# Fitting a nanobody to an Hsp90 activator homologue

How do you grip a surface that mixes greasy side chains with exposed backbone and charges of both signs? Nonpolar patches need a close fit, while polar groups need new partners to replace the water they lose. That was the problem posed by this site of loops and helices on an Actinomycetota protein containing an Activator of Hsp90 ATPase homologue 1/2-like C-terminal domain.

Target sequence: MTTSTLPTLRGTATVALPLARAFAFFTDSFGSWWPAAYHIGSAEMADAVVEPRVGGRWYERGVDGSECDWGRVLAWEPPHRLLLTWQINGHWQFDPDPRRASEIEIRFTAYTPEQTTVTLEHRHLDRLVDGRAIHDTIAERGGGWSTLLELFRRTAESAS

Starting nanobody (VHH): QVQLVESGGGLVQAGGSLRLSCAASGITISGSYMGWYRQAPGKERELVAGINLGSGSTYYADSVKGRFTISRDNAKNTVYLQMNSLKPEDTAVYYCAARGFGILGTKYWGQGTQVTVSS

In silico complex, binder last:
């Protein structure tokens, strides 16, 4: 069967926040909008963090103080662009090898002065060990990233 | 509601075998990722074997490769862990875990079953 590159997964939402505020809420308040049930570590998740710098960690912290990395920040370009690695493979394990990392690019574009379109592209899932399995899991039932961006939208708009 | 019920643990001599079962209810395992984790006293819980029930892809930790086999029976909504050539260092509580659909899916855990391997 095919051994070709897996397709890019995409998500989008338009949020009623100005551009800089949308970027800041997405990043500074990451743990406030990311679903607590959506985590990798064995302990219940207490927080999730995107460190605001190139080389920063993208990770969760459990209620027991344990941490589980999800990836790294490859580009930090407020208010327009965030590029992350996603290093959780198809067996739900963090793989520290950056050559096996997939990438998630999030772009923020002003739709109006008071509204921001957030677009997400998850690329290179074939680099992950068993990446087809994780790709198909995320893509199943119609674009899992768009559902998650809708939660971002609702949470961000409620907090304003 | 999702429930995962492990069985098959117990005391066994080194070199022996055990077969763990994880019966699931409230979730159809055929579309899930399921795994067996273990936790020894003072250690973090580690994934020892996993199976993607959509693709059939499996994972084994290096410490158990060639000795443990994960398998499934979709009709019984059950996943198994066959553990052969057991060693004292395999002593742990073994947990079944499942993930549903979606980006990361909700992770569900069983109650755990004790495996004790005597020397």
């Amino acid at each position: 069967m095919t051994t070709s590159t897996l397709p890019t997964l995409r998500g989008t939402a338009t949020v009623a926040l100005p551009l800089a505020r949308a970027f800041a809420f997405f990043t500074d308040s990451f743990g406030s909008w990311w679903p607590a049930a959506y985590h990798i570590g064995s302990a219940e998740m207490a927080d999730a963090v995107v460190e605001p710098r190139v080389g920063g960690r993208w990770y969760e912290r459990g209620v027991d103080g344990s941490e589980c990395d999800w990836g790294r920040v490859l580009a930090w370009e407020p208010p327009h662009r965030l590029l992350l690695t996603w290093q959780i493979n198809g067996h739900w394990q963090f793989d520290p090898d950056p050559r096996r990392a997939s990438e998630i690019e999030i772009r923020f574009t002003a739709y109006t002065p008071e509204q921001t379109t957030v677009t997400l592209e998850h690329r290179h899932l074939d680099r992950l060990v068993d990446g087809r399995a994780i790709h198909d899991t995320i893509a199943e039932r119609g674009g899992g990233w768009s559902t998650l961006l809708e939660l971002f939208r609702r949470t961000a708009e409620s907090a304003s | 509601q999702v429930q995962l019920v492990e069985s098959g643990g117990g005391l066994v001599q080194a070199g022996g075998s055990l077969r763990l079962s994880c019966a699931a209810s409230g979730i159809t395992i055929s579309g899930s990722y399921m795994g067996w984790y273990r936790q020894a006293p003072g250690k973090e819980r580690e994934l020892v074997a996993g199976i993607n029930l959509g693709s059939g892809s499996t994972y084994y930790a290096d410490s158990v490769k060639g000795r443990f086999t994960i398998s499934r029976d979709n009709a019984k909504n059950t996943v198994y862990l066959q553990m052969n050539s057991l060693k004292p260092e395999d002593t742990a509580v073994y947990y079944c875990a499942a993930r549903g659909f979606g980006i990361l899916g909700t992770k569900y855990w069983g109650q755990g079953t004790q495996v004790t391997v005597s020397s």

Every structure and binding effect described here was computed, not measured.

In the starting model, the binder's Y33, in CDR1, lay against target H91 and W92. From CDR3, I103 and L104 met a largely hydrophobic patch, while R99 and K107 hydrogen-bonded to the backbone of a target loop. Each round made changes to the parent sequence, meaning the best design up to that point.

## Round 1: Y33L+T58V

Applied to the parent sequence, Y33L+T58V was predicted to strongly disfavor binding. The binder's Y33 had hydrogen-bonded to target H91 and rested against H91 and W92, whereas T58, in CDR2, only grazed H91. The variant could not be placed reliably on the target. Leucine lacks both the ring and the hydroxyl of tyrosine, a plausible cause, though T58V may have contributed. Neither change was kept.

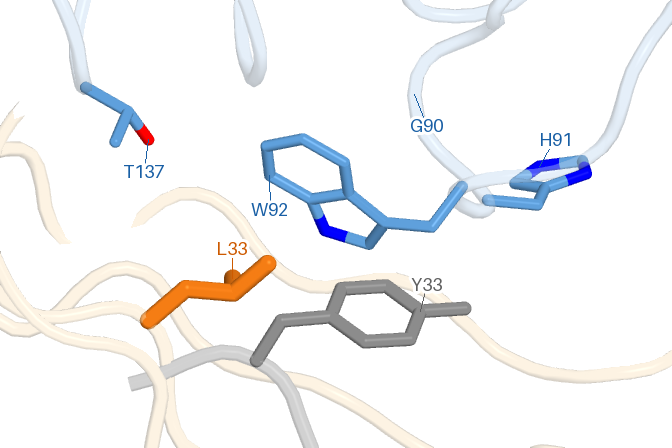
Y33L near target G90, H91, W92 and T137, with the old side chain in gray, the new one in orange and target residues in blue. Each close-up shows one of several predicted models, with close polar atoms joined by dashes; the text follows the consensus of the predictions, so the two can differ.

## Round 2: Y33G+N52H

Predicted binding with Y33G+N52H worsened sharply, and the parent stayed. Glycine removed the whole side chain that had met target H91 and W92. In CDR2, histidine put a ring where N52 had lightly touched target A133. No dependable pose emerged, and the two effects could not be separated.

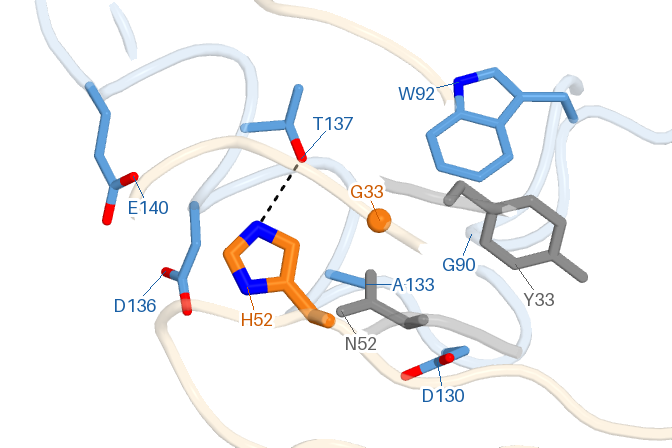
Y33G+N52H with target G90, W92, D130, A133, D136, T137 and E140.

## Round 3: S55W+I103L

The computed verdict was that S55W+I103L greatly weakened binding, so both changes were dropped. The binder's S55, in CDR2, had no consistent partner, but I103 had nestled against target I138, G144, W145 and L148. Leucine branches differently and may have fitted that patch poorly, or the bulky tryptophan may have disturbed CDR2. Without a trustworthy model of the complex, the cause remained open.

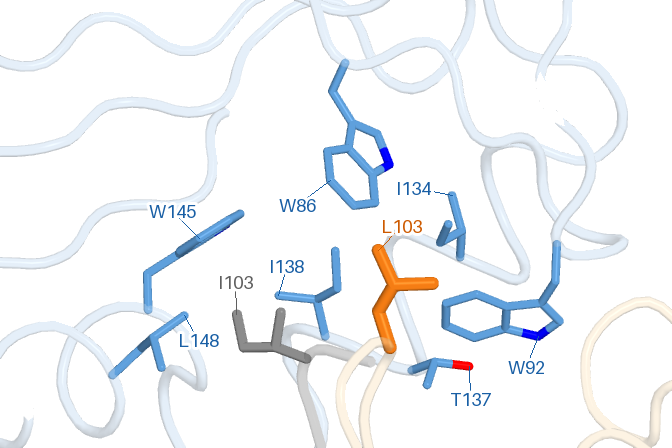
I103L, with the variant overlaid on the parent's pose, among target W86, W92, I134, T137, I138, W145 and L148.

## Round 4: R99T

It seemed from the prediction that R99T left affinity for the target lower. Threonine still touched target W92 but lost arginine's hydrogen bond to the backbone of target H39, probably for lack of reach.

The binder also shifted. Its I103 picked up target Y38, G142 and T147 while leaving W145, and its S57 lost a hydrogen bond to target D130. Arginine was retained.

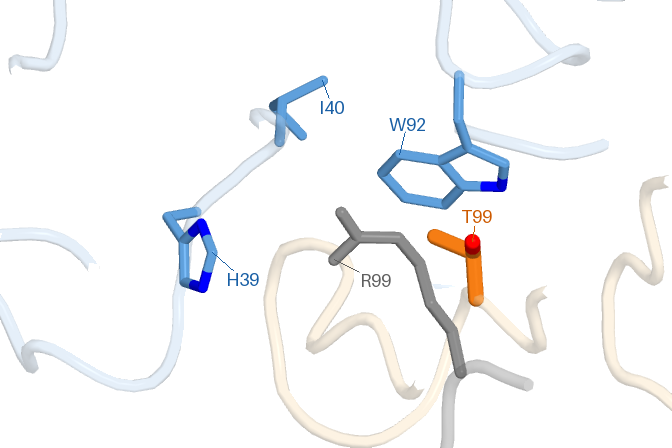
R99T beside target H39, I40 and W92.

## Round 5: Y33V+N52S+T58V

The Y33V+N52S+T58V variant was expected to bind far more weakly than the parent sequence, and it was set aside. Its position on the target was uncertain. The binder's N52 and T58 had only brushed target A133 and H91, respectively, so suspicion fell mainly on position 33, where a small, branched valine could hardly cover target H91 and W92 as tyrosine had.

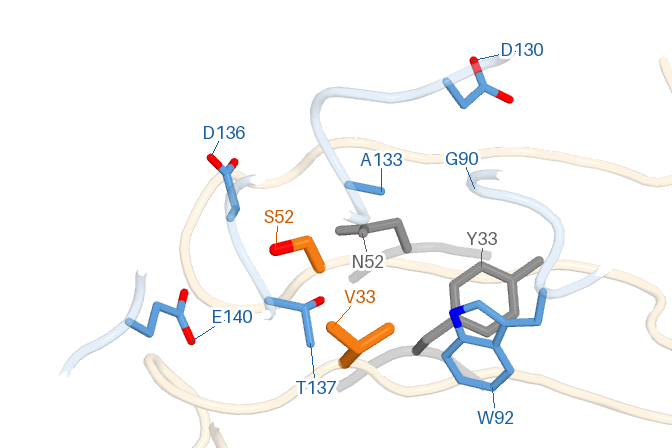
Y33V+N52S with target G90, W92, D130, A133, D136, T137 and E140.

## Round 6: L104Y

Introduced into the parent sequence, L104Y disfavored predicted binding. This CDR3 leucine had sat among the rings of target Y38, W86 and W92. Tyrosine gave no reliable pose, but a larger, flatter side chain may simply have been the wrong shape for that space. Leucine stayed.

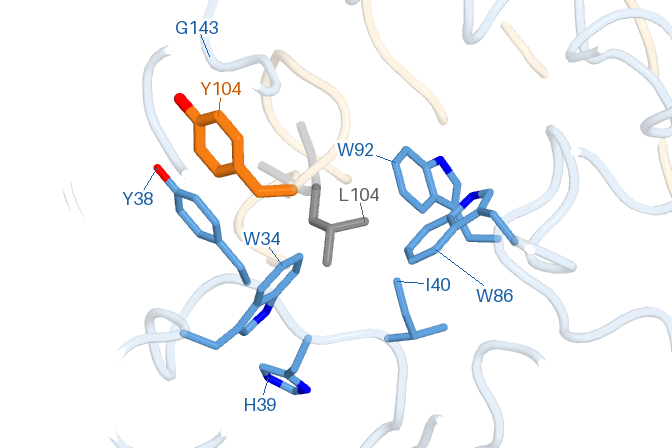
L104Y among target W34, Y38, H39, I40, W86, W92 and G143.

## Round 7: Y33R

Modelled binding with Y33R worsened greatly. Because the change came alone, the loss could be assigned to binder position 33. Arginine can donate hydrogen bonds and stack on rings, yet no convincing complex formed. A flexible, charged chain was apparently a poor substitute for a rigid ring beside target H91 and W92, and it was not kept.

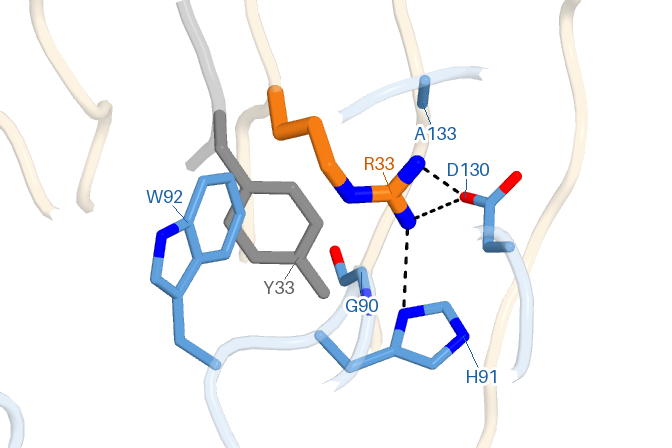
Y33R near target G90, H91, W92, D130 and A133.

## Round 8: Y33D

The prediction was that Y33D weakened binding severely, leaving the parent unchanged. Aspartate could in principle hydrogen-bond to target H91, as tyrosine had, but it is short, costly to bury and offers little surface to target W92. That reading remained an inference, since the variant had no well-defined placement.

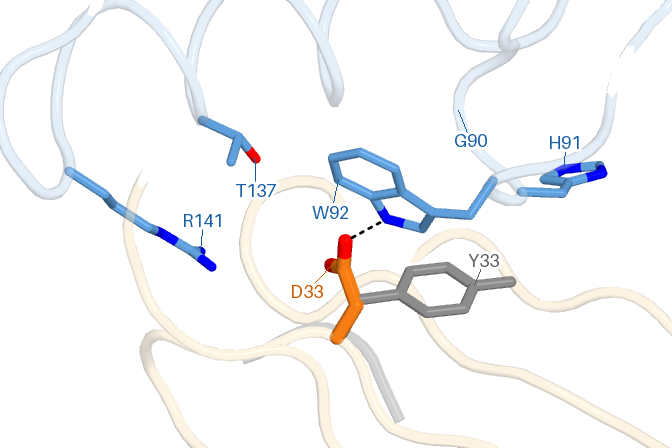
Y33D near target G90, H91, W92, T137 and R141.

## Round 9: I103F

I103F appeared to leave computed affinity for the target higher. In CDR3, phenylalanine preserved isoleucine's contacts with target I138, G144, W145 and L148 and also reached W34 and Y38. The larger ring probably filled this hydrophobic patch more completely, bridging its helical side and the aromatic loop residues. The I103F variant became the parent sequence.

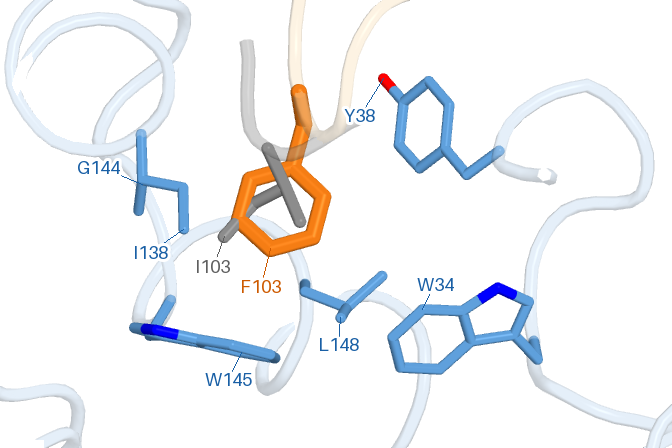
I103F among target W34, Y38, I138, G144, W145 and L148.

## Round 10: S55E+Y59Q

Compared with the new parent, S55E+Y59Q was expected to bind the target much more weakly. The binder's S55 had just skimmed target D130, and glutamate now put a negative charge close to that aspartate. Elsewhere in CDR2, Q59 still leaned on target H91, but without tyrosine's aromatic face. Repulsion, poorer packing or both could have been responsible. The pair was discarded.

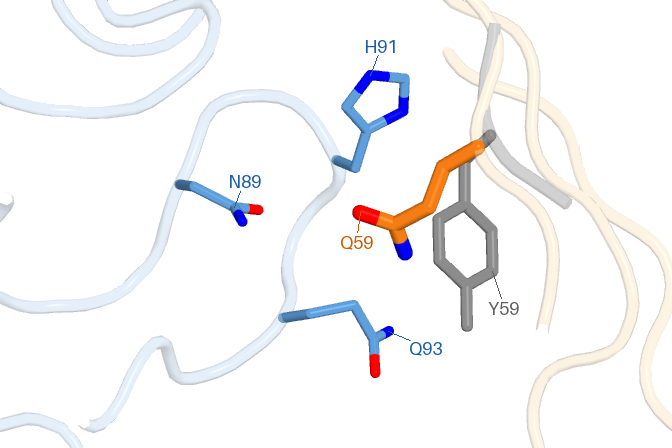
Y59Q beside target N89, H91 and Q93.

## Round 11: Y33L+Y59T

Applied to the parent sequence, Y33L+Y59T heavily disfavored binding in the model. Both binder tyrosines had pressed against target H91, with Y33 also hydrogen-bonding to it and touching W92. No credible pose was found with the smaller replacements. The result fitted the earlier losses at position 33 but said little about Y59T alone. Both tyrosines stayed.

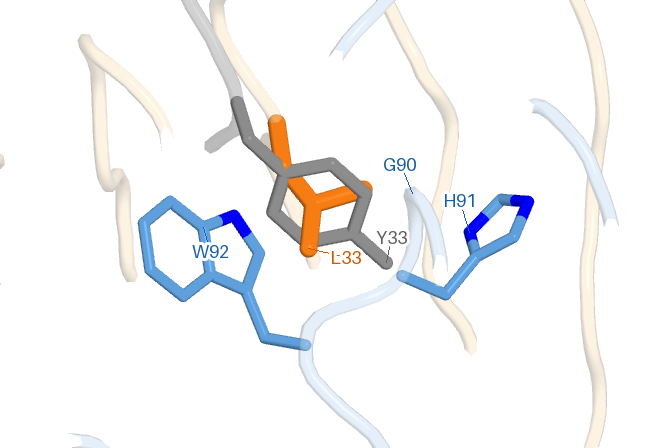
Y33L beside target G90, H91 and W92.

## Round 12: S57N+K107L

Predicted binding with S57N+K107L improved greatly. In the current parent, the CDR2 residue S57 hydrogen-bonded to target H91. The longer asparagine bonded to target D130 instead and also packed against it, an amide being a natural donor for a carboxylate.

In CDR3, L107 gave up lysine's hydrogen bond to the backbone of target I40 and made only glancing contact with H39, G41 and S42. The contacts made N57 the easier explanation, but neither change was tested alone. Both were carried forward.

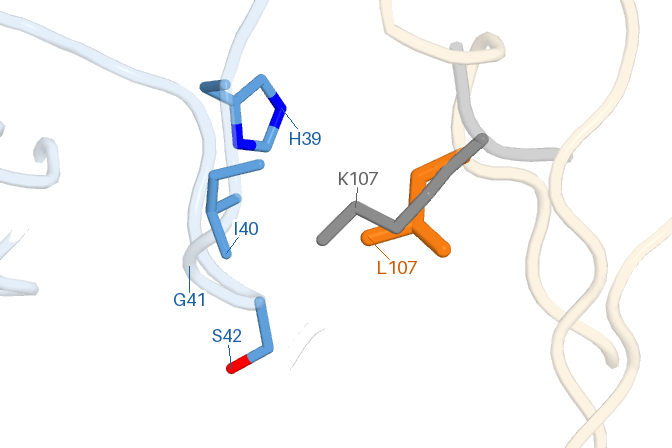
K107L alongside target H39, I40, G41 and S42.

## Round 13: G31R+N52T+F101P

The modelling suggested that G31R+N52T+F101P strengthened binding. In CDR2, T52 settled against target A133, where asparagine had only brushed A133 and D130. In CDR3, F101 had lacked a steady partner, while proline lightly touched target R141 and may have stiffened the loop. In CDR1, R31 kept glycine's backbone hydrogen bond to target R141, although it brought two positive charges close together.

The binder's L53 also gained contact with target A133, and its Y59 with target Q93, while framework R45 left target S42. Better CDR2 packing may have outweighed any repulsion, but no single change could be credited. All three entered the parent sequence.

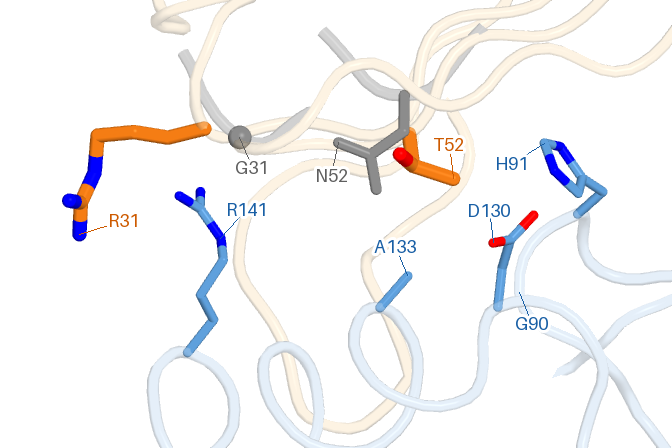
G31R+N52T with target G90, H91, D130, A133 and R141.

## Round 14: L104F

It seemed that L104F left predicted affinity lower. Phenylalanine held on to target Y38 and W86 and reached W34 and I40, but lost leucine's contacts with W92 and I138. Together with L104Y, this suggested that an aromatic ring suited binder position 104 less well than leucine, even though one had helped next door at 103. Leucine was kept.

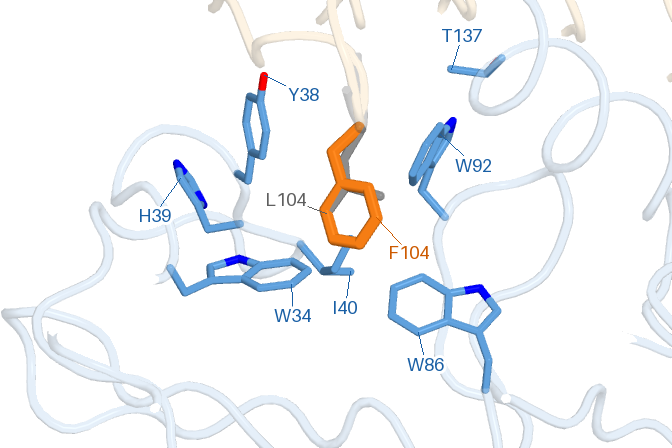
L104F among target W34, Y38, H39, I40, W86, W92 and T137.

## Round 15: G50D+T52N+N57S

The G50D+T52N+N57S variant was expected to bind far less tightly than the parent sequence. In CDR2, D50 packed against target H91 and hydrogen-bonded to it, where glycine had scarcely made contact. The other changes restored starting residues: N52 only grazed target D130 and A133, and S57 hydrogen-bonded to H91 and D130 without asparagine's packing.

Meanwhile, the hydrogen bonds from binder Y33 to target H91 and from the binder's R31 backbone to target R141 disappeared, as did the contact of binder L53 with A133. Aspartate may have competed with Y33 for H91, though the reversions could also have been costly. The parent stood.

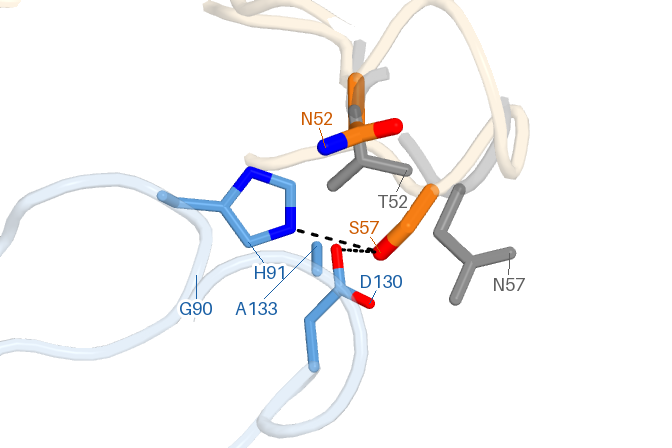
T52N+N57S near target G90, H91, D130 and A133.

## Round 16: R99S

Made in the parent sequence, R99S was computed to strongly disfavor binding. The binder's arginine had hydrogen-bonded to the backbone of target H39 and I40 while lying against W92. Serine bonded to target R141 instead.

Target W92 gained a hydrogen bond from the binder's G105 backbone and contact with its L107. However, binder Y33 lost its hydrogen bond to H91, and binder T52 and Y59 lost their packing on A133 and Q93, respectively. As with threonine, a short side chain apparently could not reach the target backbone, and the change was rejected.

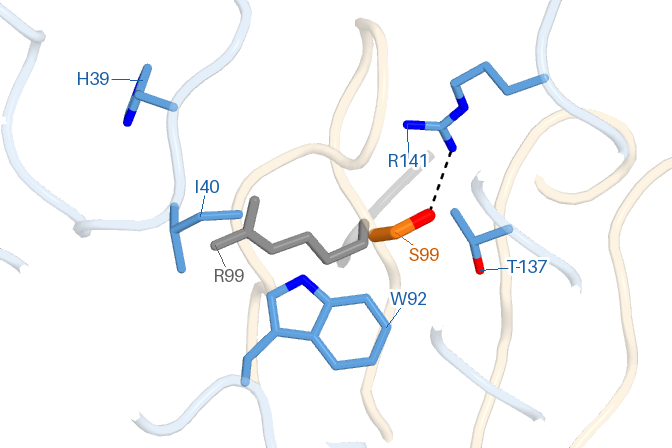
R99S with target H39, I40, W92, T137 and R141.

## The resulting design: G31R+N52T+S57N+F101P+I103F+K107L

The best design combined the changes from rounds 9, 12 and 13. It was predicted to bind far better than the starting nanobody, with a confidently modelled interface.

Final sequence: QVQLVESGGGLVQAGGSLRLSCAASGITISRSYMGWYRQAPGKERELVAGITLGSGNTYYADSVKGRFTISRDNAKNTVYLQMNSLKPEDTAVYYCAARGPGFLGTLYWGQGTQVTVSS

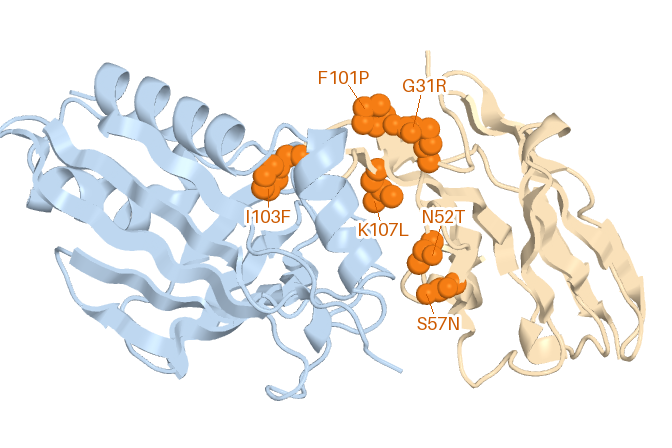
The whole final complex, with the target in pale blue, the binder in pale orange and side chains that differ from the start as orange spheres.

## What this target wants from a binder

The predictions favored a hydrophobic CDR3 pair with distinct shapes: phenylalanine at 103, reaching from target W34 and Y38 to I138, W145 and L148, and leucine at 104, against target Y38, W86, W92 and I138. They also favored two side chains that combined packing with hydrogen bonding: tyrosine at 33 for target H91 and W92, and a long arginine at 99 for W92 and the backbone of H39 and I40.

Around that core, the favored binder placed N57 on target D130, T52 and L53 on target A133, and Y59 on target H91 and Q93. The evidence for these was less direct, as it was for R31, P101 and L107, because none was tested alone.

The predictions argued against replacing the binder's Y33, shortening its R99 or putting an aromatic ring at 104. More tentatively, they disfavored acidic side chains at binder position 55, close to target D130, and at position 50, where a new hydrogen bond to target H91 came with the loss of the one from Y33.